Antibody Fv designs against adenosylcobinamide kinase

Target, adenosylcobinamide kinase from Bacillaceae: MQFVTGGAFNGKSKWVKAYNGINEENSLWITAYRQEALPDSLESSNKEMVVLEGLELWVKELLNDHDERSVREKWRALLEKWQLWEKNQKGRKAILIGADITKGIVPATLEERIWRDVTGRVFQDSAAASERVDVIWYGINQKLK

Starting Fv, numbered sequentially along each chain: VH: EVQLQQSGPVLVKPGASVKISCKASGYTNAYEFMHWVRQSNGKSLEWIGRISIYSGSTSYKHNFKDKASLTVDKSSSTAYMELHSLTSEDSAVYYCARSSNDYWGQGTTLTVSS VL: QAVVTQESALTTSPGETVTLTCRSSTGAVANLGTVNWVQEKPDHLFTGLIAGTTKRAPGVPARFSGSLIGDKAALTITGAQTEDEAIYFCALRSGRSIVFGGGTKLTVL

The structures and binding effects described here, however plausible, were computed and not measured.

Trial 1. The edits were heavy Y54H, light T54D and light R96F. Heavy Y54, in CDR-H2, lay against target helix residues R69, S70 and E73, while light T54 grazed target Q35 and light R96 grazed target E111 and I114. Relative to the starting design, predicted affinity was lowered. Light F96 settled against target L63, E111 and I114, but heavy H54 only skimmed target D67 and R69, and heavy F33 lost its backbone hydrogen bond with target D65. The heavy-chain losses may have outweighed the new packing.

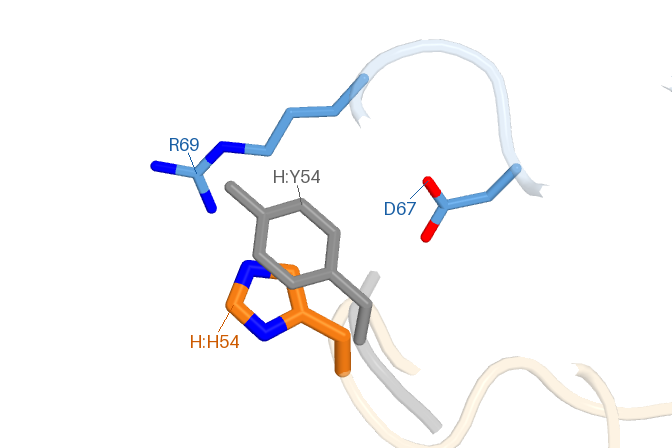
Heavy Y54H near target D67 and R69, with the old side chain gray, the new one orange and target residues blue. Dashes in these pictures mark polar contacts in a single prediction; some don't hold up in repeat predictions, and the text doesn't count them.

Trial 2. Heavy F33E was combined with light T54W and light R93Y. Besides its backbone bond, heavy F33 in CDR-H1 covered target D65, H66 and D67. Light R93 in CDR-L3 hydrogen-bonded to the target N64 backbone and formed a salt bridge with D65. The variant was modelled as a severely compromised binder, with no reliable placement on the target. Adding a carboxylate near two target aspartates while removing a positive charge was a plausible cause.

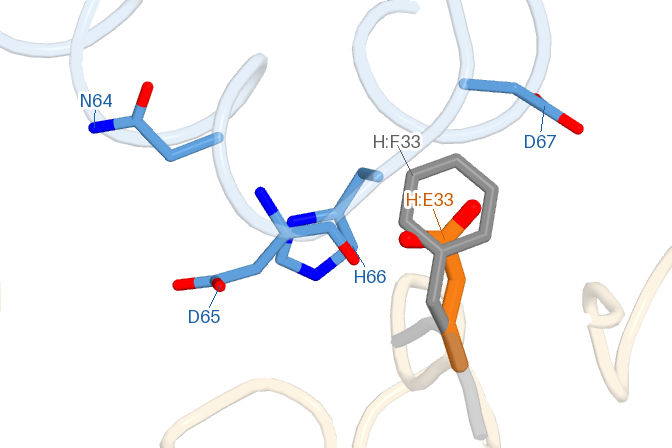
Heavy F33E with target N64, D65, H66 and D67.

Trial 3. Heavy Y31V, Y54W and S55R replaced two tyrosines lying along the target helix and a serine hydrogen-bonded to target D67. Predicted recognition of the target was far poorer. No dependable complex emerged, so lost aromatic surface at heavy 31 and crowding in CDR-H2 were only possible explanations.

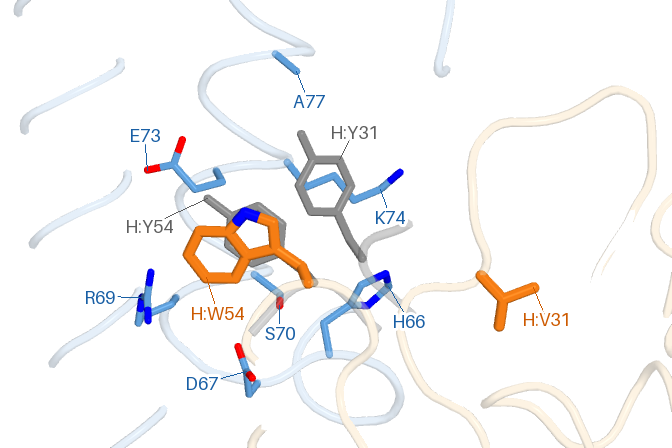
Heavy Y54W and Y31V with target H66, D67, R69, S70, E73, K74 and A77.

Trial 4. The edits were heavy E32R, S55Y and S99K. Heavy E32 touched target H66 and the like-charged D65, while heavy S55 and S99 (CDR-H3) hydrogen-bonded to target D67 and D65 respectively. Computed affinity fell sharply, and the binding geometry was uncertain. Positive charges might seem suited to these aspartates, but long side chains probably fitted poorly where serines had approached closely.

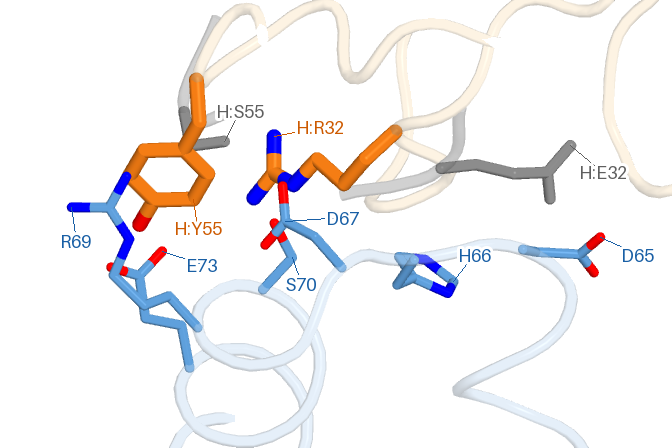
Heavy S55Y and E32R with target D65, H66, D67, R69, S70 and E73.

Trial 5. Heavy S52K alone replaced another CDR-H2 serine hydrogen-bonded to target D67. The variant was predicted to be a much weaker binder and could not be placed with confidence. The site apparently needed a compact hydroxyl group more than an opposite charge.

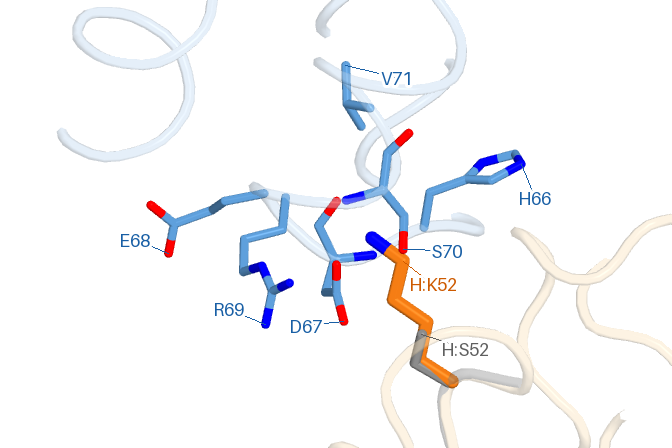
Heavy S52K with target H66, D67, E68, R69, S70 and V71.

Trial 6. Heavy Y31W and Y54F changed the rings on the target helix, and light R93N changed the salt-bridge partner of target D65. Modelled recognition stayed about the same, and the starting design was kept. Both new rings still rested on the helix, and light N93 hydrogen-bonded to target D65 and the N64 backbone. This suggested that the heavy Y54 hydroxyl and light R93 charge were dispensable, although gains and losses could have cancelled.

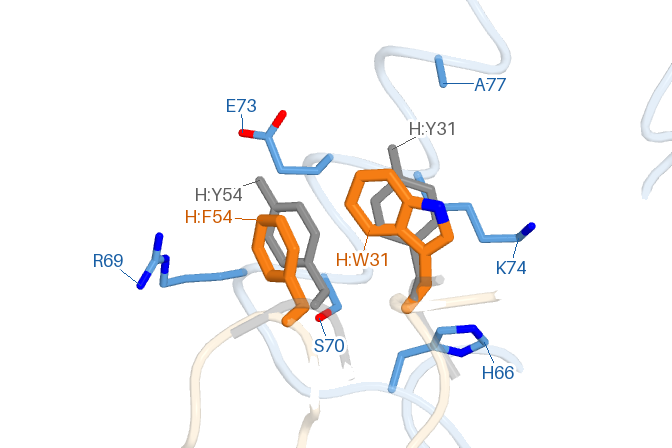
Heavy Y31W and Y54F with target H66, R69, S70, E73, K74 and A77.

Trial 7. Heavy F33Y added a hydroxyl to the ring covering target D65, H66 and D67. Predicted affinity was greatly lowered, leaving no trustworthy pose. The ring probably occupied a snug site with no room or bonding partner for the extra oxygen.

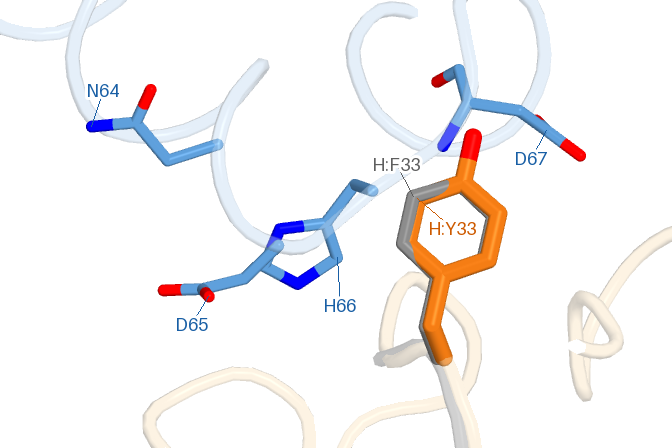
Heavy F33Y with target N64, D65, H66 and D67.

Trial 8. Heavy F33I, heavy S55N and light R93K altered three residues contacting the target stretch from N64 to D67. The variant was computed to be a far poorer binder, and its contacts could not be established. Each edit preserved broad chemical character, so shape and reach probably mattered at one or more of these positions.

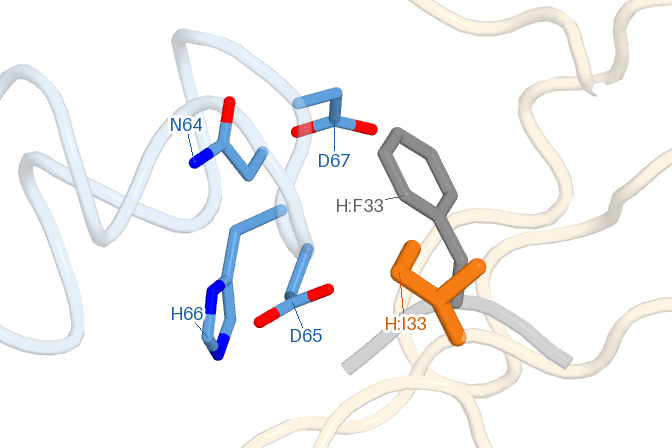
Heavy F33I with target N64, D65, H66 and D67.

Trial 9. The edits were heavy N29D, heavy Y31W and light K55R. Heavy N29 brushed target H66 and K74, heavy Y31 lay on target S70, E73 and K74, and light K55 had no lasting contact. Predicted recognition was better, making this the best design so far. Heavy D29 gained a hydrogen bond to target H66 and a salt bridge with K74. Heavy W31 extended to target A77 and bonded through its backbone to S70, while light R55 only grazed target E61. Since the tryptophan had brought no evident gain in trial 6, the aspartate seemed the likeliest contributor, though it was never tested alone.

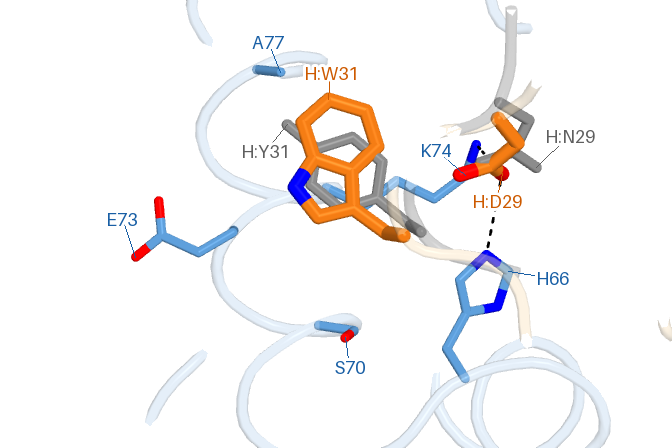
Heavy Y31W and N29D with target H66, S70, E73, K74 and A77.

Trial 10. Heavy S55T added a methyl group to a hydrogen-bond partner of target D67. Relative to the best design so far, predicted affinity was raised, and the edit was carried forward. Threonine kept the bond and also nestled against target D67 and R69, probably filling a small gap without sacrificing the hydroxyl.

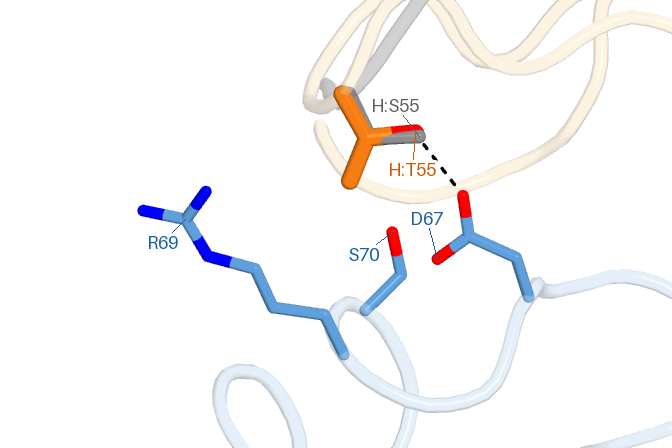
Heavy S55T with target D67, R69 and S70.

Trial 11. Heavy E32A removed the carboxylate of a residue resting against target D65. The variant was modelled as a compromised binder. Alanine touched target H66 instead of D65, suggesting that the glutamate's packing or its support of the loop was worth more than any relief from charge repulsion.

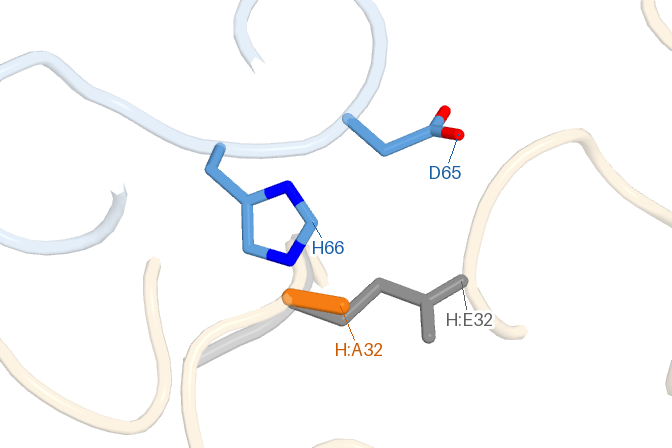
Heavy E32A with target D65 and H66.

Trial 12. Heavy E32K, S52E and S57G came together. In the best design so far, heavy E32 touched target D65, and the two serines hydrogen-bonded to target S70 and D67 respectively. Predicted recognition was much poorer, with no credible arrangement of the complex. Losing both hydroxyls and placing an acid near target D67 could have been responsible.

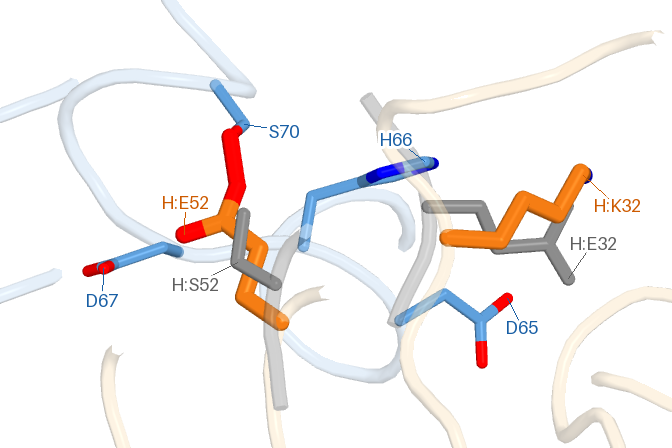
Heavy S52E and E32K with target D65, H66, D67 and S70.

Trial 13. Heavy F33M, Y54E and T55Y replaced the ring over target D65 to D67, the ring against target R69 and E73, and the threonine bonded to target D67. Computed affinity dropped steeply. Methionine preserved the phenylalanine's contacts, but heavy E54 made no stable contact, and heavy Y55 leaned on target R69 and S70 without bonding to D67. Heavy S52 also lost its bond to target S70. Disruption of CDR-H2 probably outweighed new bonds from heavy R50 and S99 to the target N64 backbone.

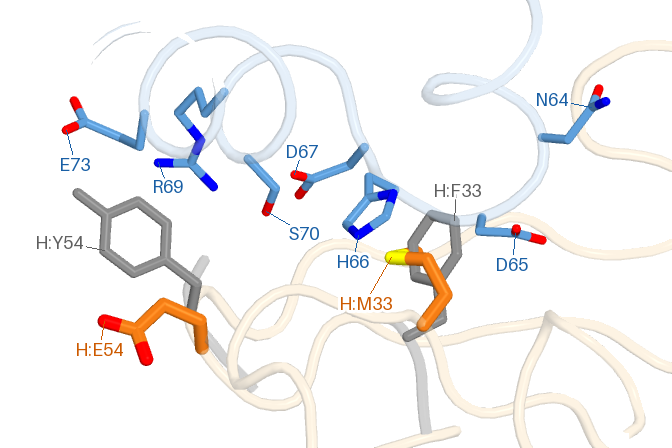
Heavy F33M and Y54E with target N64, D65, H66, D67, R69, S70 and E73.

Trial 14. Heavy A30E, heavy I53P and light T54I changed residues that had no persistent target contact in the best design so far. The variant was predicted to be an improved binder, and all three edits were kept. Light I54, in CDR-L2, packed against target Q35, heavy E30 and P53 made no steady contact, and heavy S57 lost its bond to target D67. The new packing or a proline-stiffened loop may have helped, but the contacts did not settle the cause.

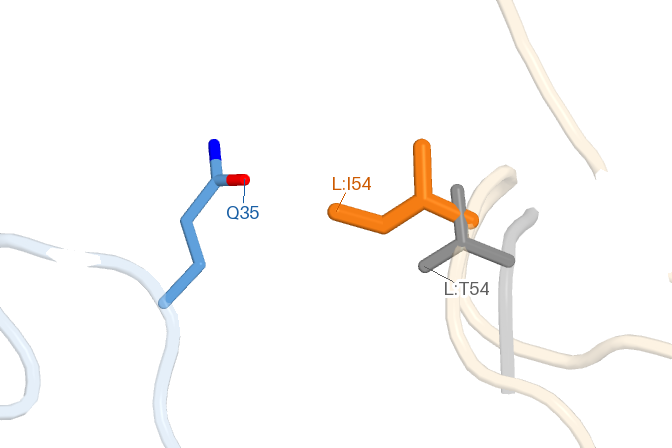
Light T54I with target Q35.

The trial 14 design was the best overall, with far better predicted binding than the start. It carried heavy N29D, A30E, Y31W, I53P and S55T, plus light T54I and K55R.

Final Fv: VH: EVQLQQSGPVLVKPGASVKISCKASGYTDEWEFMHWVRQSNGKSLEWIGRISPYTGSTSYKHNFKDKASLTVDKSSSTAYMELHSLTSEDSAVYYCARSSNDYWGQGTTLTVSS VL: QAVVTQESALTTSPGETVTLTCRSSTGAVANLGTVNWVQEKPDHLFTGLIAGTIRRAPGVPARFSGSLIGDKAALTITGAQTEDEAIYFCALRSGRSIVFGGGTKLTVL

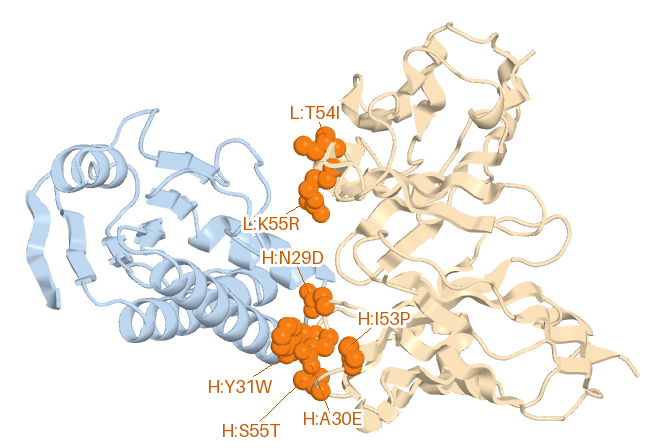
The final complex, with the target pale blue, the binder pale orange and side chains differing from the start as orange spheres.

The predictions favored a close fit to target N64 through D67 and the following helix, mostly through the heavy chain. Small hydroxyl residues suited the target aspartates: heavy S52 and T55 at D67, and heavy S99 at D65. Phenylalanine was preferred at heavy 33 and glutamate at heavy 32, while light 93 appeared to accept arginine or asparagine as a hydrogen-bond donor. Along the helix, favored designs had tryptophan at heavy 31, tyrosine at heavy 54 (with phenylalanine apparently tolerated) and aspartate at heavy 29 facing target K74. Isoleucine at light 54 added contact with target Q35. The clearest things to avoid were tyrosine at heavy 33, lysine at heavy 52 and alanine at heavy 32. Combined edits also argued, less directly, against positive charges at heavy 32 or 99 and bulky side chains at heavy 55.